User: How can an antibody grip a surface where exposed hydrophobic side chains sit among both positive and negative charges? My target is a SufE family protein.

Target: MLAGKTLSAPDSTNAIAHNEVAGCQSLVYLWASEASHKTACFQGWSDAKIIRGVLAVLLEKANALTYEQVLTFDFALYLDQIGLSRHLSQSRADGITQVISRLKTLAFTLQ

Starting antibody Fv: VH: QVQLQESGPGLVKPSETLSLTCTVSGFSFNIDYSHWVRQAPGKGLEWLGVILILGITYYNTPFTSRLTISVDTSKNQFSLKLSSVTAADTAVYYCARLQDDEDDHWGQGTLVTVSS VL: EIVLTQSPDFQSVTPKEKVTITCRASQSVFRLLHWYQQKPDQSPKLLIKHISTLESGIPSRFSGSGSGTDFTLTINSLEAEDAATYYCQQDSLDGDTFGQGTKLEIK

Here is the predicted structure of the unmutated complex.
């Protein structure tokens, strides 16, 4: 589901500093749990509406992939191919790069 | 630096469709994102809906059957269509970008009167 | 739907007074609560975003506080130009909501 559902704010268990993505100008949380032996359930939120929209697109893709696929997938190219990257300021693009890096770290840790 | 400008007919007959355009100018990388808000004379602000990244729309519940919000990215324009209007739809209509990770942006508003 | 209820609906105030306006949400909005000022015949103007972050160019006499469901806008030492209608607004779910507004008049 492409950006069709607003991301829910994290509960107290997940709104913690460990889940905060560093290097973003807005507040960004990203966390994951195991969904199956090869897949995760990735979740995220931001206090910036544009960033929430980009997160929804990234997480929809990541949640359709196995851990191995997440580790190798080019999310930046994906965003460019769907026409999203040309609508991001440099600071937003820098923040999204940090989100992608954290997403891959989460996948690596859970695998 | 982003500027928004509403345009469209100021008078619409009951039962017809109210149609407005919001033109976005200035430097912006988030042209796929805009809210519509209205304000009846002497009343408070009423959120109508939003079009988000990739054209996904959310409408305020009372308007889901009558409201269509769309975007034409080649023209940097957003459109509002509200069908089957009555006198209760008389209001100043604003397009806006609300609380993104940058500054808030509002159009100047345009009054639409629904009258025979 | 999240309902925002402001109090009071109307207040007549004297210059230099401290003014508080409250906003109560029907469910938690986390930190996605914002305050707008609207003067007659003008577009709304964002004063405070994310509960307490003052927008650029807004005088420091304005401040915001609160958490979860209960929020407050404060004007320390009211000025004549602060006569306006004030709205709280939230964007925590798929749709936004505005409070019903609080009109401040100078007396």
């Amino acid at each position: 589901m492409l950006a069709g559902k607003t991301l829910s704010a994290p509960d107290s268990t997940n709104a913690i500093a460990h889940n905060e993505v560093a290097g973003c100008q807005s507040l960004v949380y990203l966390w994951a749990s195991e969904a199956s032996h090869k897949t995760a359930c990735f979740q995220g939120w931001s206090d910036a509406k544009i960033i929430r929209g980009v997160l929804a697109v990234l997480l929809e893709k990541a949640n359709a992939l196995t851990y191995e696929q997440v580790l190798t997938f080019d999310f930046a190219l994906y965003l460019d191919q769907i026409g999203l990257s040309r609508h991001l300021s440099q600071s937003r693009a820098d923040g999204i790069t940090q989100v992608i890096s954290r997403l891959k770290t989460l996948a690596f840790t859970l695998q | 630096q982003v500027q928004l400008q509403e345009s469209g007919p100021g008078l619409v007959k009951p039962s017809e469709t109210l149609s407005l355009t919001c033109t976005v100018s200035g430097f912006s990388f988030n042209i796929d994102y805009s809210h519509w808000v209205r304000q009846a004379p002497g009343k408070g602000l009423e959120w109508l809906g939003v079009i988000l990244i990739l054209g996904i729309t959310y409408y305020n519940t009372p308007f889901t059957s009558r409201l269509t919000i769309s975007v034409d990215t080649s023209k940097n324009q957003f459109s509002l269509k509200l069908s089957s209007v009555t006198a209760a739809d008389t209001a100043v209509y604003y397009c806006a970008r609300l609380q993104d990770d940058e500054d808030d942006h509002w159009g100047q508003g345009t009054l639409v009167t629904v009258s025979s | 739907e999240i309902v925002l209820t402001q109090s009071p609906d109307f207040q007549s105030v004297t210059p230099k007074e401290k003014v508080t306006i409250t906003c109560r949400a029907s469910q938690s909005v986390f930190r996605l609560l914002h305050w707008y000022q609207q003067k007659p015949d003008q577009s709304p103007k964002l004063l405070i975003k994310h509960i307490s972050t003052l927008e650029s160019g807004i005088p420091s006499r304005f401040s915001g506080s609160g958490s979860g469901t209960d929020f407050t806008l404060t004007i320390n030492s009211l000025e004549a130009e602060d006569a306006a209608t004030y709205y709280c607004q939230q964007d925590s779910l798929d749709g936004d909501t505005f409070g019903q507004g609080t009109k401040l008049e100078i007396k």

Expert: It must cover the greasy patches while giving polar partners to the groups it shields from water. All structures and binding changes here are computed by a model, not measured. Numbering is sequential along each chain.

User: What about heavy-chain L54I+I56T with light-chain L93F? L54 grazes target V57 and I82, I56 rests on target A3, and L93 has no steady partner.

Expert: This design is less likely to bind, by the model. No reliable pose emerges to show which substitution matters, and the start remains the parent sequence.

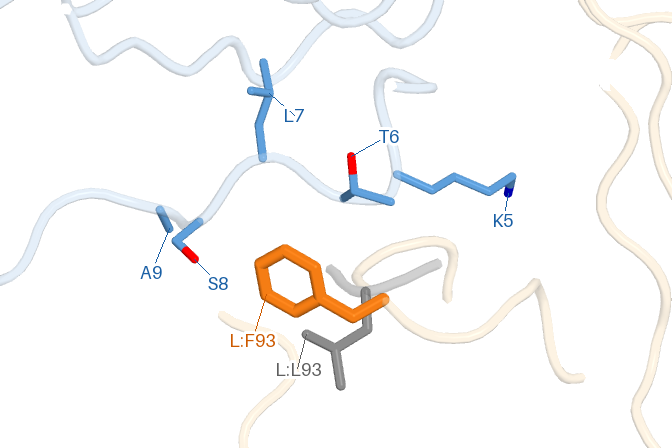
Light-chain L93F near target K5 to A9, with the old side chain gray, the new orange and the target blue. Throughout, dashed lines are the polar contacts of just the one model drawn; only those that persist from model to model count as bonds in the text.

User: And heavy-chain D32N with light-chain R31H+H50F? D32 hydrogen-bonds to target H87. R31 touches target L27 and pairs with D47, whose backbone hydrogen-bonds to H50.

Expert: They are predicted to destabilize the complex greatly. The pose is uncertain, but removing polar partners of target D47 is a plausible cause.

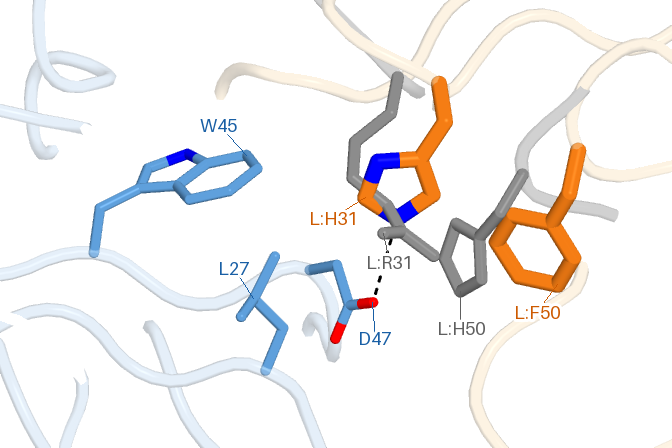
Light-chain R31H+H50F beside target L27, W45 and D47.

User: What of heavy-chain N30L+I56R with light-chain L32N? N30 touches target I50, I56 touches A3, and L32 lies against W45 and D47.

Expert: By the model, this design is more likely to bind, and it becomes the parent sequence. Light-chain N32 keeps leucine's contacts, and its amide adds a hydrogen bond to the target D47 backbone. Heavy-chain L30 and R56 only brush the target. The new bond may help, though the pose also shifts, costing light-chain R31 its salt bridge.

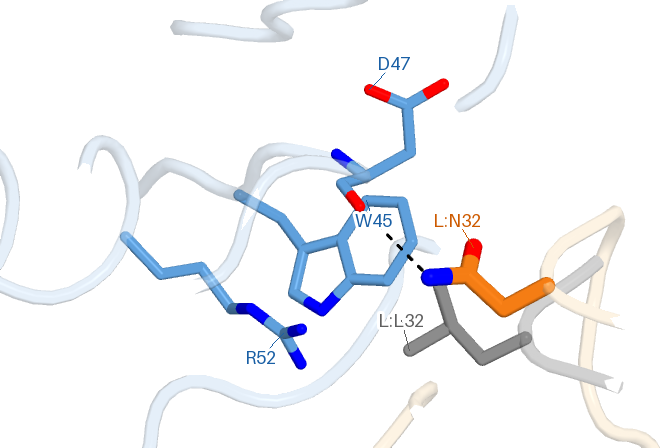
Light-chain L32N beside target W45, D47 and R52.

User: How about heavy-chain D32G+D100W with light-chain D96Q? D32 and D100 skim target I50, D100 also skims R92, and D96 pairs with target K49.

Expert: Binding becomes far less likely, by the model, with no dependable pose. Removing three acids near a basic patch may be costly, as may tryptophan's bulk.

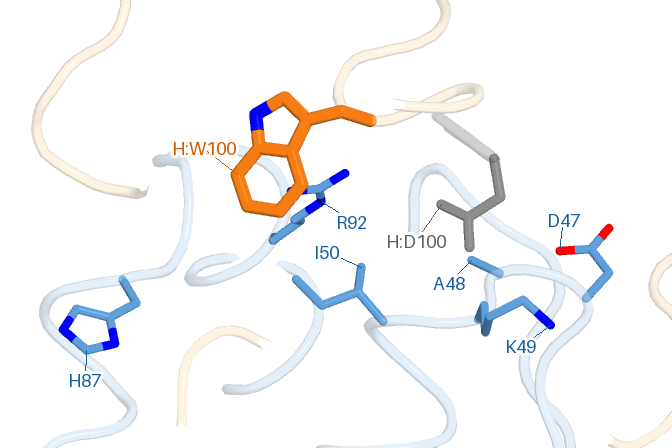
Heavy-chain D100W, laid onto the earlier pose, near target K49, I50 and R92.

User: Suppose light-chain N32L alone restores leucine, replacing the amide that contacts target W45 and D47?

Expert: That is predicted to destabilize the complex, so asparagine stays. Leucine touches both residues but cannot hydrogen-bond to the D47 backbone. This isolated reversal suggests the bond matters, although other contacts also rearrange.

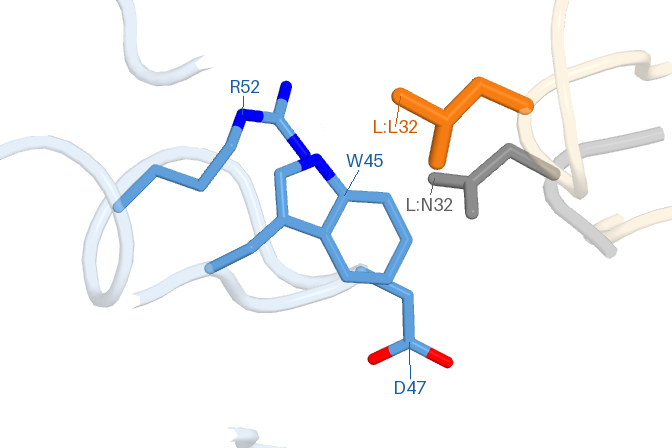
Light-chain N32L beside target W45, D47 and R52.

User: What about heavy-chain Y33K+R56K with light-chain N32Y? Y33 covers target I50, R56 grazes A3 and G4, and N32 holds the D47 backbone.

Expert: The model makes this design much less likely to bind and cannot place it reliably. Lysine may suit the hydrophobic target I50 poorly, and tyrosine may crowd asparagine's space.

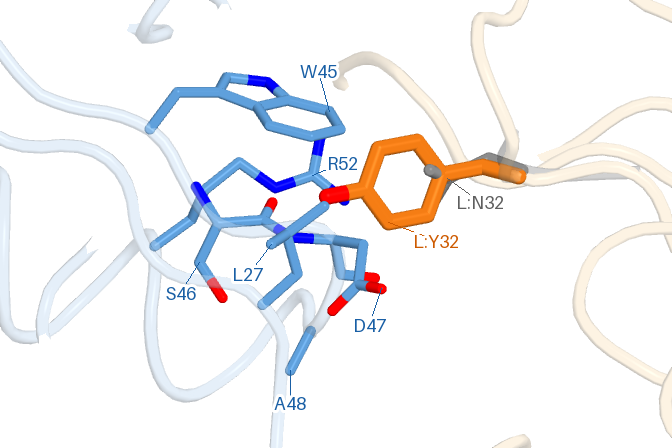
Light-chain N32Y, laid onto the earlier pose, near target W45, D47 and R52.

User: And light-chain N32H alone, at that same contact with target W45 and D47?

Expert: Strong destabilization is predicted, without a settled pose. Histidine can hydrogen-bond too, so asparagine's compact shape probably matters alongside its polarity.

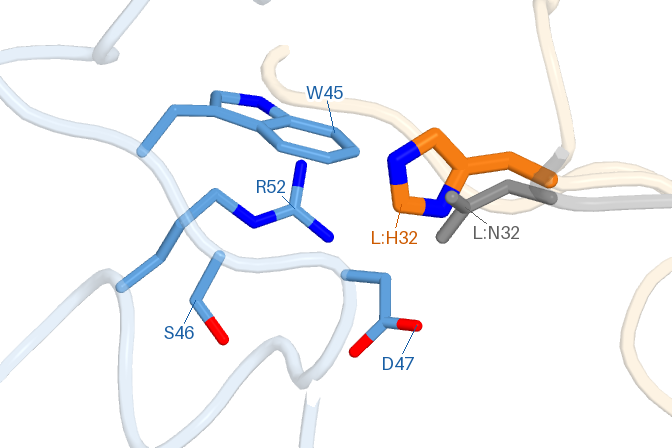
Light-chain N32H, laid onto the earlier pose, near target W45, S46 and D47.

User: What happens with heavy-chain D32E and light-chain F30E+D94P? D32 brushes target I50, F30 nestles against L27, Y29 and W45, and D94 hydrogen-bonds to T6 and, through its backbone, K49.

Expert: The design is far less likely to bind, by the model, and its placement is unclear. Glutamate would put charge on a hydrophobic patch, while proline could distort its loop.

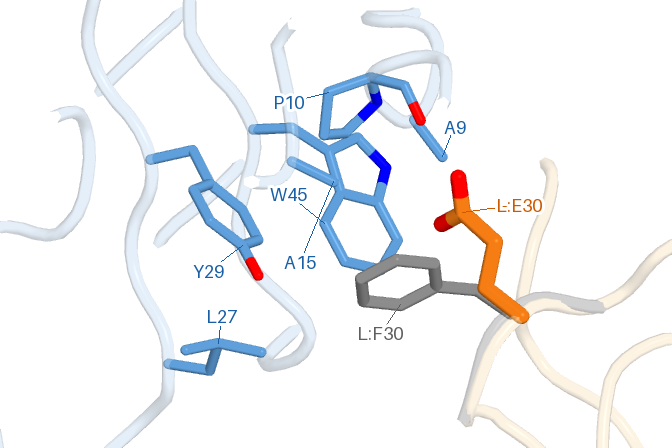
Light-chain F30E, laid onto the earlier pose, near target L27, Y29 and W45.

User: Consider heavy-chain L52N with light-chain F30R+G95A. L52 leans on target K49, G95 grazes it, and F30 covers that patch around W45.

Expert: These are predicted to destabilize the complex severely, leaving no trustworthy pose. Losing the aromatic ring is again a suspect, though its effect is not isolated.

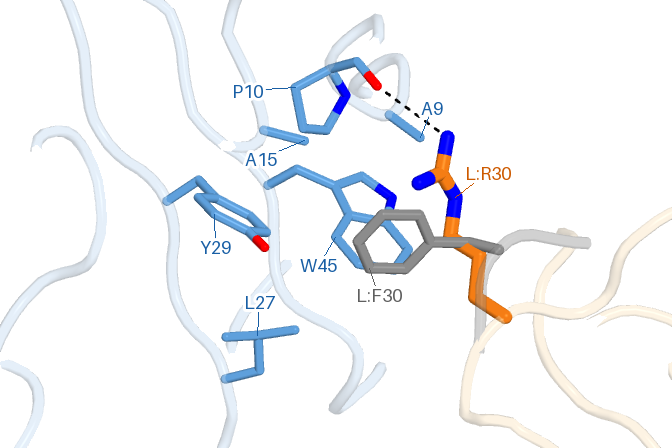
Light-chain F30R near target L27, Y29 and W45.

User: And light-chain F30S+N32L+S92Y? F30 and N32 both touch target W45, and the S92 backbone hydrogen-bonds to target R52.

Expert: By the model, binding is much less likely, and the geometry is unresolved. N32L was already unfavorable alone; shrinking F30 and enlarging S92 may add to the cost.

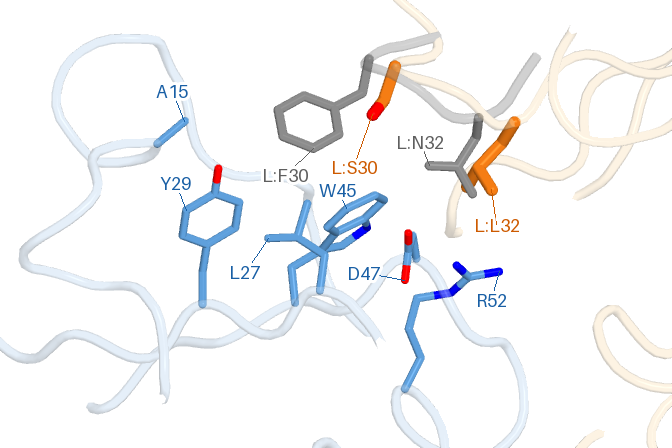
Light-chain F30S+N32L near target L27, W45 and D47.

User: What does light-chain L93Y do? The leucine's backbone hydrogen-bonds to target K49.

Expert: It is predicted to stabilize the complex and joins the parent sequence. Tyrosine settles against target A9, the pose shifts, and light-chain D91 gains a salt bridge to target K49. Heavy-chain R97 also no longer sits close to the like-charged target R92. The benefit may come from this rearrangement as much as from the ring's own contact.

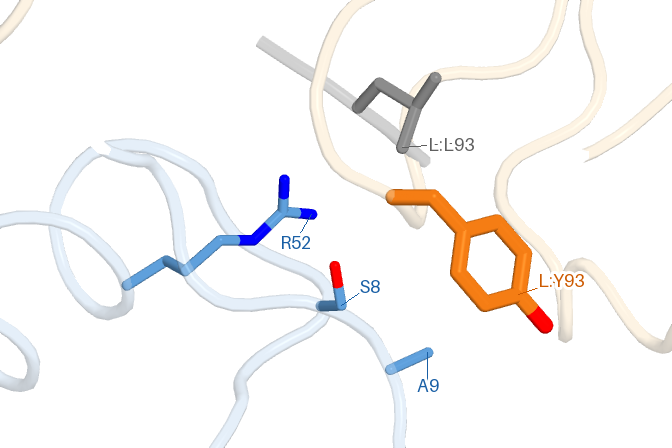
Light-chain L93Y beside target S8, A9 and R52.

User: How about heavy-chain D100N with light-chain S92D+G95R? D100 hydrogen-bonds to the backbone of target K49 and I50, the S92 backbone bonds to target A9 and W45, and G95 has no lasting contact.

Expert: The complex is predicted to be greatly destabilized, with no clear pose. Neutral asparagine may hold backbone NH groups less well than aspartate, but the added light-chain charges could equally be responsible.

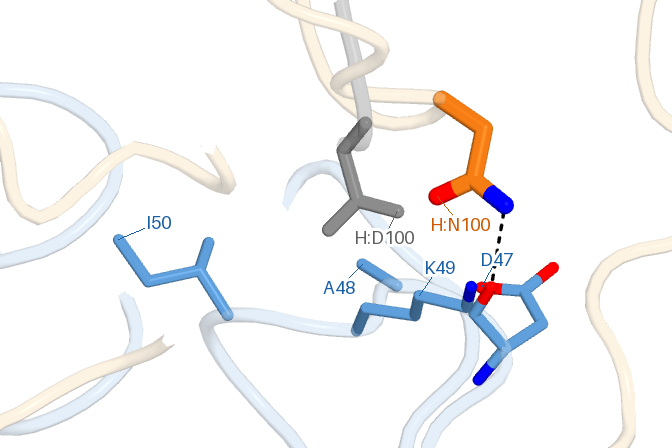
Heavy-chain D100N beside target D47 to I50.

User: What about heavy-chain I53M with light-chain Y93Q+D94T? I53 sits on target G53 and L84, Y93 touches A9, and D94 hydrogen-bonds to T6 and S8.

Expert: This design is more likely to bind, by the model, and becomes the parent sequence. Heavy-chain M53 keeps isoleucine's contacts and also reaches target I50 and V54. Light-chain Q93 rests on target S8, and T94 on T6. Longer, flexible methionine may fill the hydrophobic helical surface better, though no substitution can be credited separately.

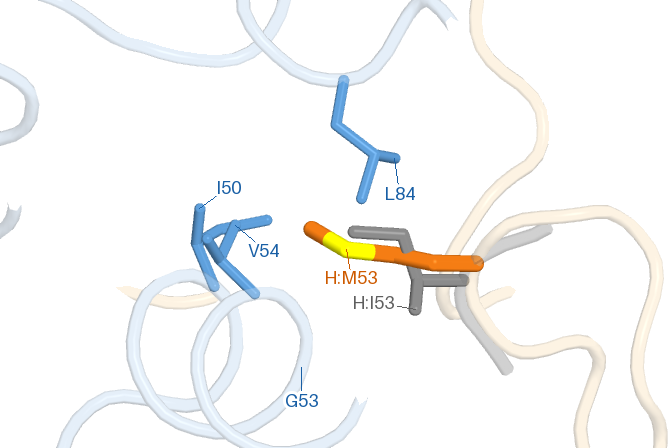
Heavy-chain I53M among target I50, G53, V54 and L84.

User: And light-chain R31P+D91E+S92H? R31 forms a salt bridge with target D47, D91 forms one with K49, and the S92 backbone bonds to W45 and R52.

Expert: The model finds binding far less likely and offers no reliable pose. Proline removes a charge partner, while the larger glutamate and histidine may upset closely spaced polar contacts.

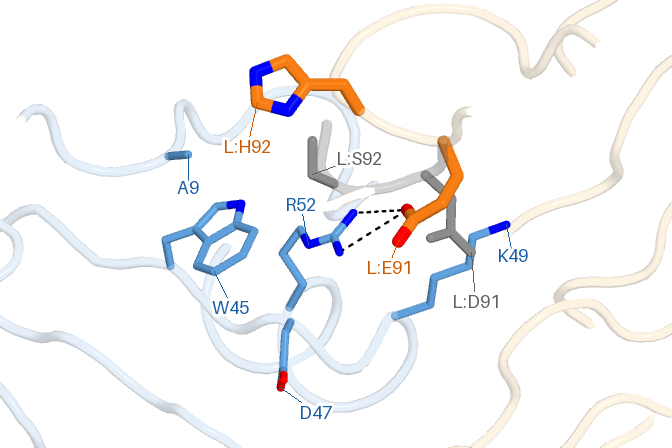
Light-chain D91E+S92H near target W45, K49 and R52.

User: What of light-chain Q93W, where glutamine touches target S8?

Expert: It is predicted to destabilize the complex sharply. Tryptophan finds no steady contact, and heavy-chain R56 loses its salt bridge to target E60, although heavy-chain D101 regains one to R92. Since tyrosine was favorable here, the trouble may be tryptophan's size or shape rather than aromaticity.

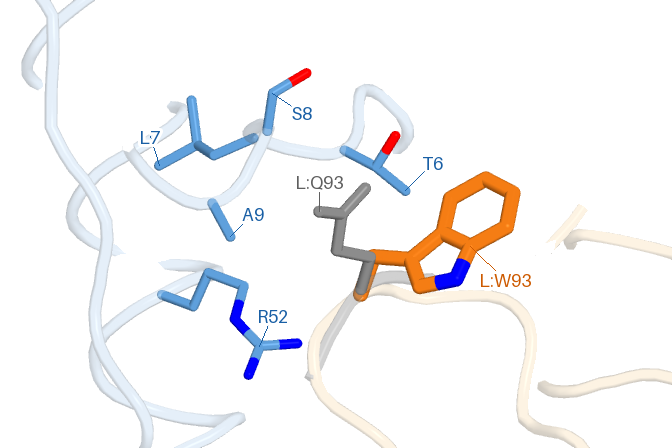
Light-chain Q93W near target T6 to A9 and R52.

User: Which design comes out best overall?

Expert: The one carrying heavy-chain N30L+I53M+I56R and light-chain L32N+L93Q+D94T. By the model, it is far more likely to bind than the start, and its interface is confidently predicted.

Final design: VH: QVQLQESGPGLVKPSETLSLTCTVSGFSFLIDYSHWVRQAPGKGLEWLGVILMLGRTYYNTPFTSRLTISVDTSKNQFSLKLSSVTAADTAVYYCARLQDDEDDHWGQGTLVTVSS VL: EIVLTQSPDFQSVTPKEKVTITCRASQSVFRNLHWYQQKPDQSPKLLIKHISTLESGIPSRFSGSGSGTDFTLTINSLEAEDAATYYCQQDSQTGDTFGQGTKLEIK

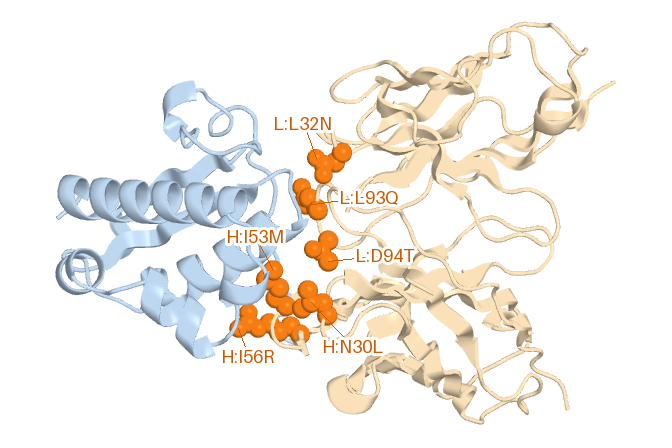
The whole final complex, with the target pale blue, the binder pale orange and side chains that differ from the start as orange spheres.

User: So what does this target want from a binder?

Expert: The predictions favor a closely fitted polar center with hydrophobic flanks. In the center, light-chain N32 offers a small amide to the target D47 backbone, light-chain R31 and D91 pair with target D47 and K49, and heavy-chain D100 presents an acid to the backbone of target K49 and I50. On the flanks, light-chain F30 lays a ring against target L27 and W45, while heavy-chain Y33, M53 and L54 cover the helical surface around target I50 and L84.

Single substitutions argue against leucine or histidine at light-chain 32 and tryptophan at light-chain 93, where tyrosine or glutamine fits. With less certainty, since those substitutions came in groups, the predictions also disfavor making light-chain F30 polar or charged and stripping the acids around target K49.